Q: A phenylalanine at the end of a run of glycines and prolines marks this site on an L,D-TPase catalytic domain-containing protein from Bacillota.

The target sequence is: MAYQIFISVGKKRMTVTRNGRTIRRYPIAVGKMLTPTPVGTYTIINKQPNPGGPFGVMWMGLSAPHYGIHGTNDPSSIGKNVSKGCIRMFNKDVLELSRMVPVGTRVYIGR

The starting minibinder, 73 residues long, is: MLKSFEEYFEEMKKTAKKQGVKLTPEGEKELRKIYEEAVKEHGKDAESVEHVLYGMFVQMLINKEKYEKYLKQ

Structure prediction before any mutation:
């Protein structure tokens, strides 16, 4: 089972593939401060359920320092460039994603 | 709206307890320092302050051995 995650910063959308086939698409929030980790390839390196606060119900760290995919305590921000943080998802979506993809999953971030 | 450090710290203590760990007095002091520095840098921008504060807290939860001074099992 080979999962891959594709993130479009410009479209504020995440696409998940399994064996090359799209199986999910999610709306995301991105931050203005995502420019330090622009177009690139990363992996999920850890997961922390229920970290609380702005991270909502799930944190998944990426192979870039201090960068992650996480939930939110502000769902109205999804689909916007308003965060100074990482990739933000609805809590229901990040929970589904975390159950689906293992640590080590490749994450491609592009424009 | 920006919460006080005490309000955020109570939330973090509850999270730690649910995960079988306890924030130490050294952990409280360090998180307070981070909160105060974040407020100095970002003012009452709750999103920025929370991101910095909870960013450190989540690293403690992930890397318990590295942060054993601040977070005991």

How do they meet?

A: The structures and outcomes here are all computed, and none is confirmed by experiment. The binder mainly uses helix 3, whose H51, Y54 and V58 gather around that phenylalanine, the target's F55. Each design is compared with the parent, meaning the best design so far.

Q: Is Y54F, in binder helix 3, going to bind the target worse?

A: Yes, it is predicted to bind worse. Both rings lie against the target's loop at G52, G53, P54 and F55. Only the hydroxyl is removed, and the contacts don't explain why that matters.

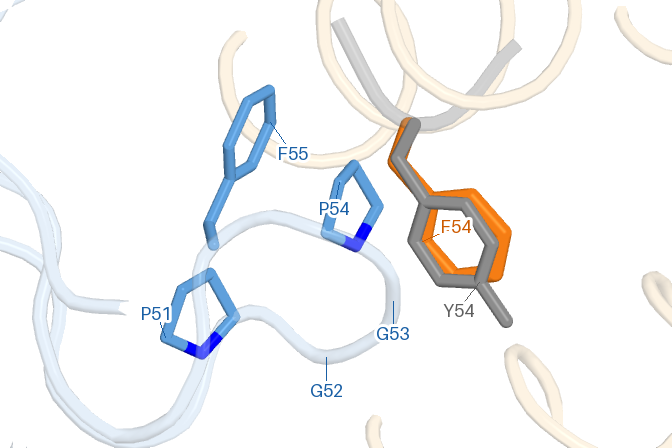
Y54F beside target residues P51 to F55, with the old side chain gray, the new one orange and the target's residues blue. Each close-up shows one of several predicted models, with close polar atoms joined by dashes; the text counts only contacts that most of the models share.

Q: How would you characterise the impact of Y54A on the bound state?

A: The modelled bound state is greatly destabilised, and the binder can no longer be placed reliably. Glycines leave the target's backbone open to a flat ring, and alanine's methyl group is probably far too small to cover that surface.

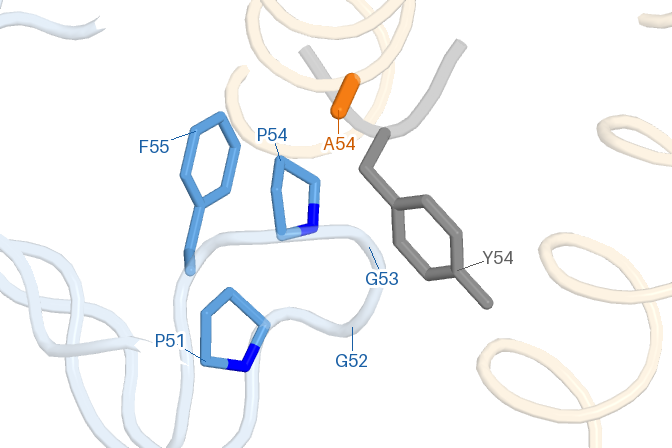
Y54A with the target's P51, G52, G53, P54 and F55.

Q: Would Q19E, in binder helix 1, bind better or worse than the parent?

A: Worse, by prediction. Glutamine hydrogen-bonds to the target's Q48 and to the backbone of its P49 and N50, whereas glutamate keeps only the bond to Q48. An amide can donate hydrogen bonds and a carboxylate cannot, which likely accounts for the loss.

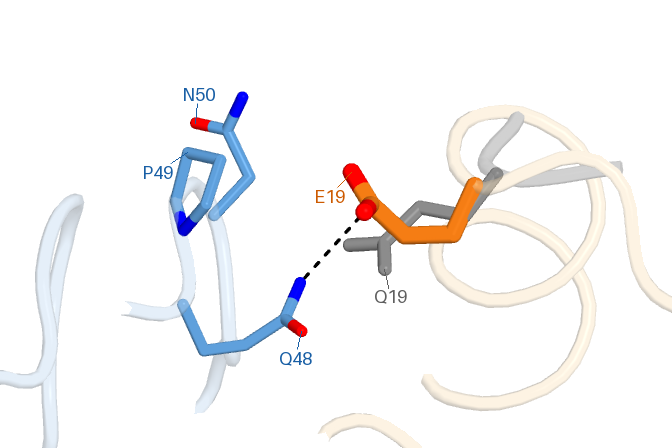
Q19E with the target's Q48, P49 and N50.

Q: Does S48Y, in binder helix 3, improve binding?

A: No, it's predicted to be roughly neutral, so serine stays. Its hydrogen bond to the target's K84 gives way to a tyrosine that only grazes S83 and K84, suggesting that this bond contributes little.

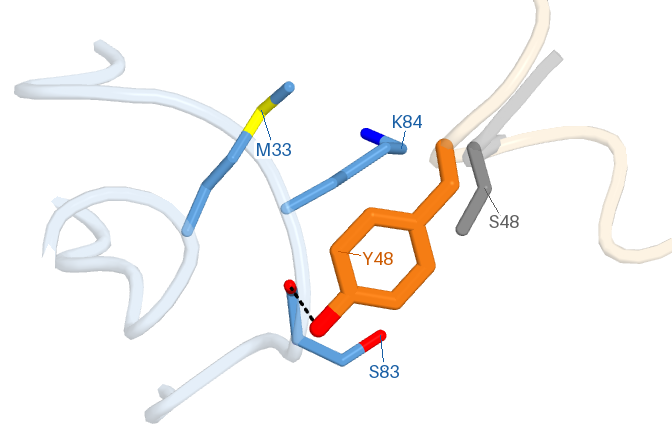
S48Y near the target's M33, S83 and K84.

Q: If E47W were made next door, would binding suffer?

A: Yes, predicted binding would suffer. Glutamate forms a salt bridge with the target's R88, while tryptophan rests against the target's V82, S83 and R88. A bulky, largely nonpolar ring may be a poor match for this mostly polar patch.

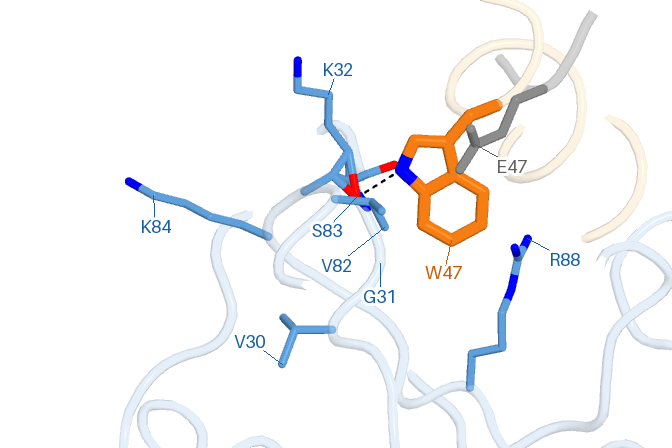
E47W with target residues including V82, S83, K84 and R88.

Q: Is E50K, a turn further along helix 3, going to bind worse?

A: Yes, it is expected to. Both side chains lean on the target's P54, so the contacts offer no explanation. The charge reversal could be responsible, through longer-range attractions and repulsions.

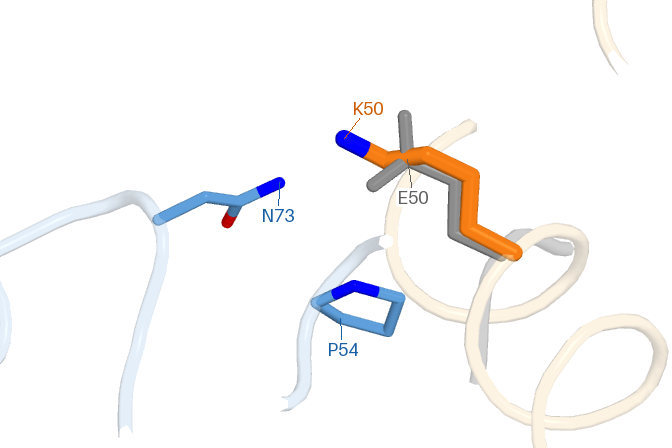
E50K with the target's P54 and N73.

Q: What does E47S do to the bound state?

A: The computed bound state is essentially unaltered, and glutamate is retained. Serine gives up the salt bridge and merely brushes the target's S83, K84 and R88. The bridge therefore looks dispensable, and the trouble with E47W is more plausibly its bulk than the missing charge.

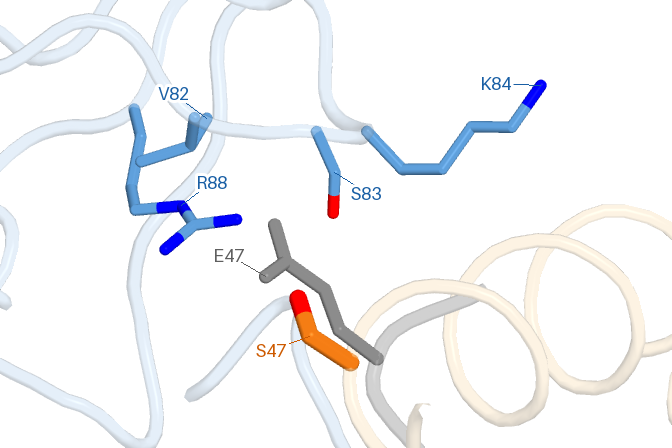
E47S with the target's V82, S83, K84 and R88.

Q: Would Y54I bind better or worse than the parent?

A: Far worse in the prediction, with no dependable bound arrangement. Isoleucine is hydrophobic, but its branched shape presumably cannot lie along the target's G52 to F55 as tyrosine does. Taken with alanine and the milder loss for phenylalanine, this points to a need for an aromatic face.

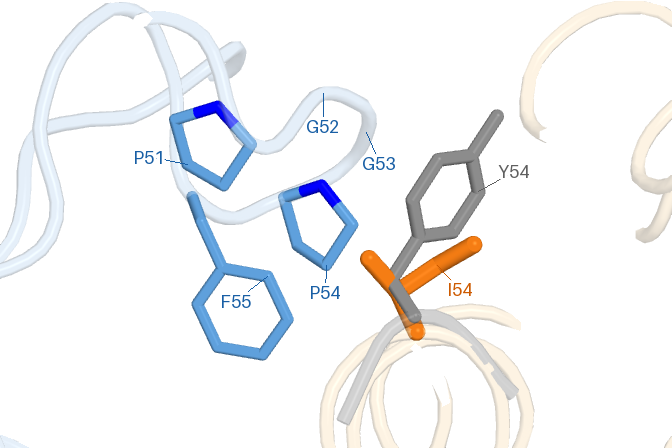
Y54I beside the target's loop from P51 to F55.

Q: Does V21L, in the loop after binder helix 1, improve binding?

A: Yes, predicted binding improves, and this design becomes the parent. Neither valine nor leucine holds a steady contact with the target, and the binder's Q19 even loses its hydrogen bond to the backbone of the target's P49. The contacts don't account for the gain, though better packing within the binder is one possibility.

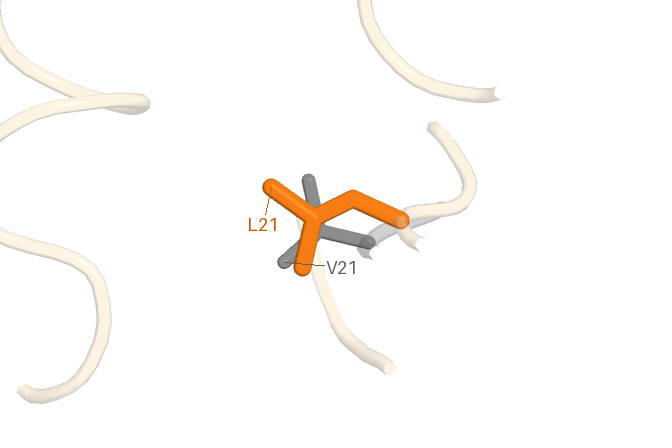
V21L in the binder, with no target residue close enough to be drawn.

Q: If Q19E were made on this new parent, would binding suffer?

A: Yes, modelled binding suffers again. Glutamine's hydrogen bonds to the target's Q48 and N50 backbone disappear, leaving glutamate in glancing contact with Q48 and P49. A hydrogen bond gained between the binder's S48 and the target's K84 doesn't make up for it. The neutral amide is preferred in both backgrounds.

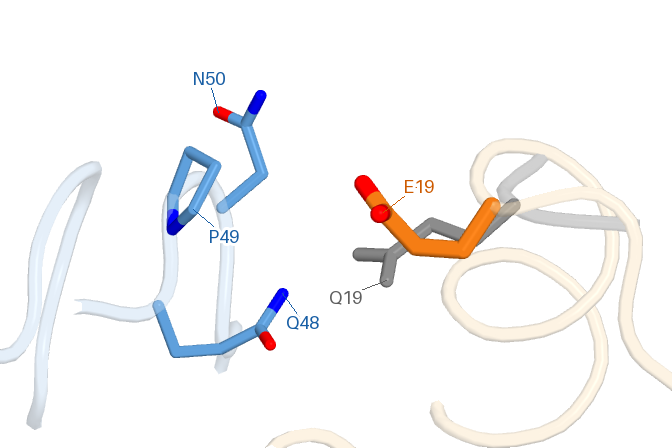
Q19E beside target residues Q48, P49 and N50.

Q: Is Y54W going to bind the target worse?

A: No, it is predicted to bind about equally, so the parent keeps tyrosine. Tryptophan covers the same target residues, G52, G53, P54 and F55. The loop seems to accept a larger flat ring, although size alone brings no benefit here.

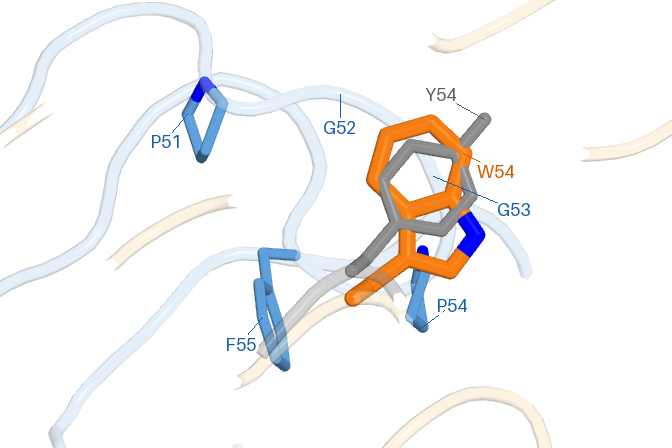
Y54W with target residues P51 to F55.

Q: How does V58Y, further along binder helix 3, affect the bound state?

A: The predicted bound state is severely destabilised. Valine nestles among the target's Q48, P51, F55 and W59, but with tyrosine the binder's placement becomes uncertain. The likely reading is that this largely nonpolar hollow fits a small side chain and has no room for a long, rigid one.

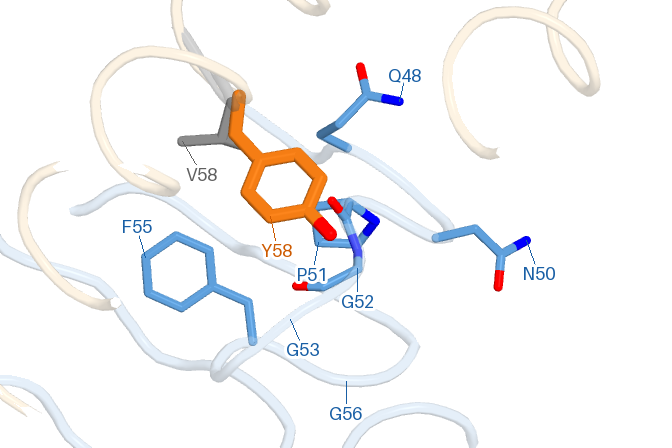
V58Y laid onto the parent's pose, with target residues including Q48, P51 and F55.

Q: Would T15Y, in binder helix 1, bind better or worse than the parent?

A: It is computed to bind far worse. Threonine only skims the target's N50 and P51, while tyrosine presses against G52. That contact alone doesn't explain so large a loss, but the new ring may crowd the stretch of loop where the binder's Y54 sits in the parent.

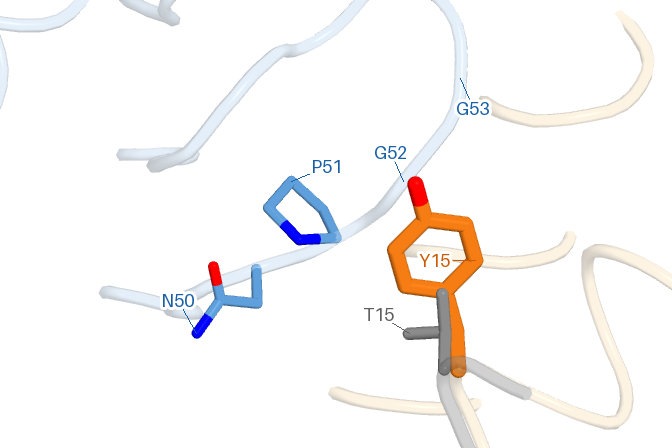
T15Y with the target's N50, P51, G52 and G53.

Q: Does I34V, in binder helix 2, improve binding?

A: No, the prediction is roughly neutral, and the swap is not kept. Neither residue has a lasting contact with the target, and the binder appears to tolerate one carbon fewer here.

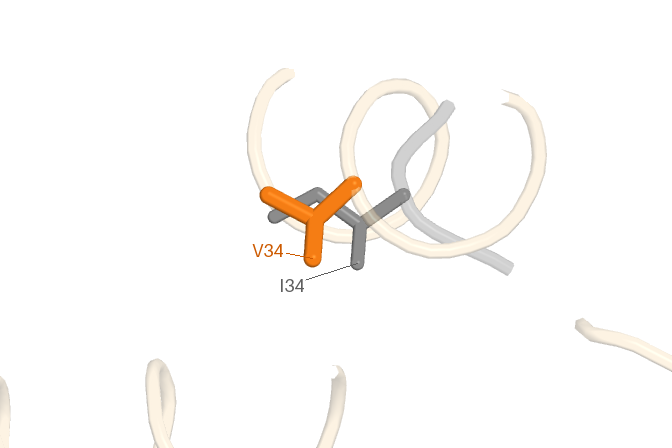
I34V in the binder, with no target residue near enough to show.

Q: If G55Y were made in binder helix 3, would binding suffer?

A: No, predicted binding would actually improve, and G55Y joins V21L in the parent. Glycine scarcely reaches the target's F55, whereas tyrosine settles against the target's W59 and H66 and hydrogen-bonds to the H66 backbone. It seems to fill vacant space with a ring while offering a polar group to the backbone. Replacing glycine may also steady the helix.

Elsewhere, the binder's H51 gains a hydrogen bond to the backbone of the target's H66. The binder's E47 gains one to the backbone of the target's S83, though it also comes near the like charge of the target's D74.

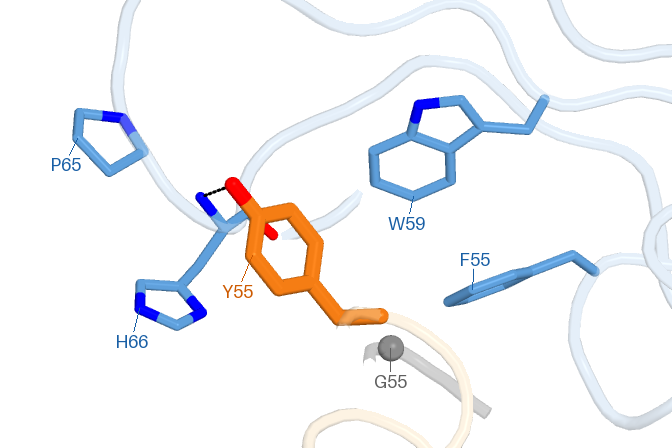
G55Y with the target's F55, W59, P65 and H66.

Q: On this parent, how would you characterise the impact of Y54W?

A: The modelled bound state is stabilised, and the swap is kept. Like tyrosine, tryptophan lies across the target's G52, G53, P54 and F55, but it adds a hydrogen bond to the backbone of the target's P51, presumably through its ring NH. The same swap is neutral and lacks that bond without G55Y, so the neighbouring tyrosine may seat the helix in a way that brings the bond within reach.

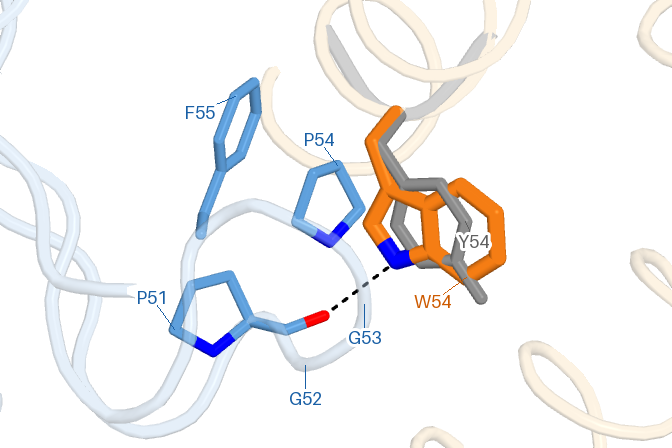
Y54W beside the target's P51, G52, G53, P54 and F55.

Q: Which design comes out best overall?

A: The one carrying V21L, Y54W and G55Y. It is predicted to bind far better than the starting design, and its interface is modelled with confidence.

Its sequence is: MLKSFEEYFEEMKKTAKKQGLKLTPEGEKELRKIYEEAVKEHGKDAESVEHVLWYMFVQMLINKEKYEKYLKQ

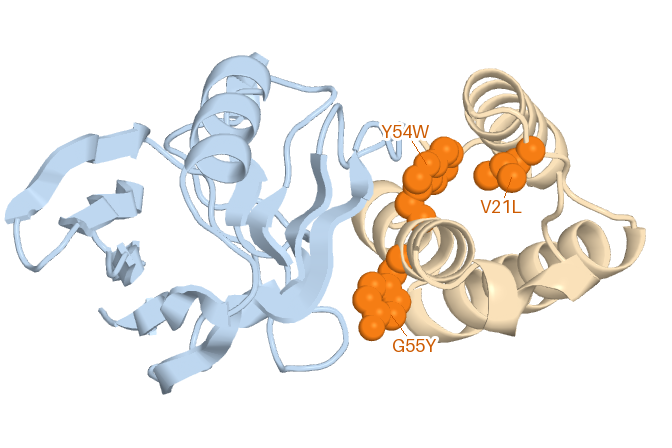
The whole final complex, with the target pale blue, the binder pale orange and the side chains from V21L, Y54W and G55Y as orange spheres.

Q: What does this target want from a binder?

A: The predictions favor a helix that presents neighbouring aromatic rings, followed by a small hydrophobic residue a turn later. Binder position 54 needs a flat ring for the target's glycine-rich loop: tyrosine serves, and tryptophan does better once tyrosine occupies position 55 and reaches the target's W59 and H66. Valine at binder position 58 suits the hollow formed by the target's P51, F55 and W59.

Around that core, they favor glutamine at binder position 19 for its hydrogen bonds, glutamate over lysine at 50, and leucine over valine at 21, away from steady contact. The binder's H51, L61 and I62 also pack against the target, but no swap tests them. Position 47 accepts glutamate or serine, so its salt bridge appears optional.

Above all, the predictions argue against alanine or isoleucine at binder position 54 and tyrosine at 15 or 58. Phenylalanine at 54, glutamate at 19 and tryptophan at 47 are also disfavored. Extra bulk seems to pay only where the target has room for it.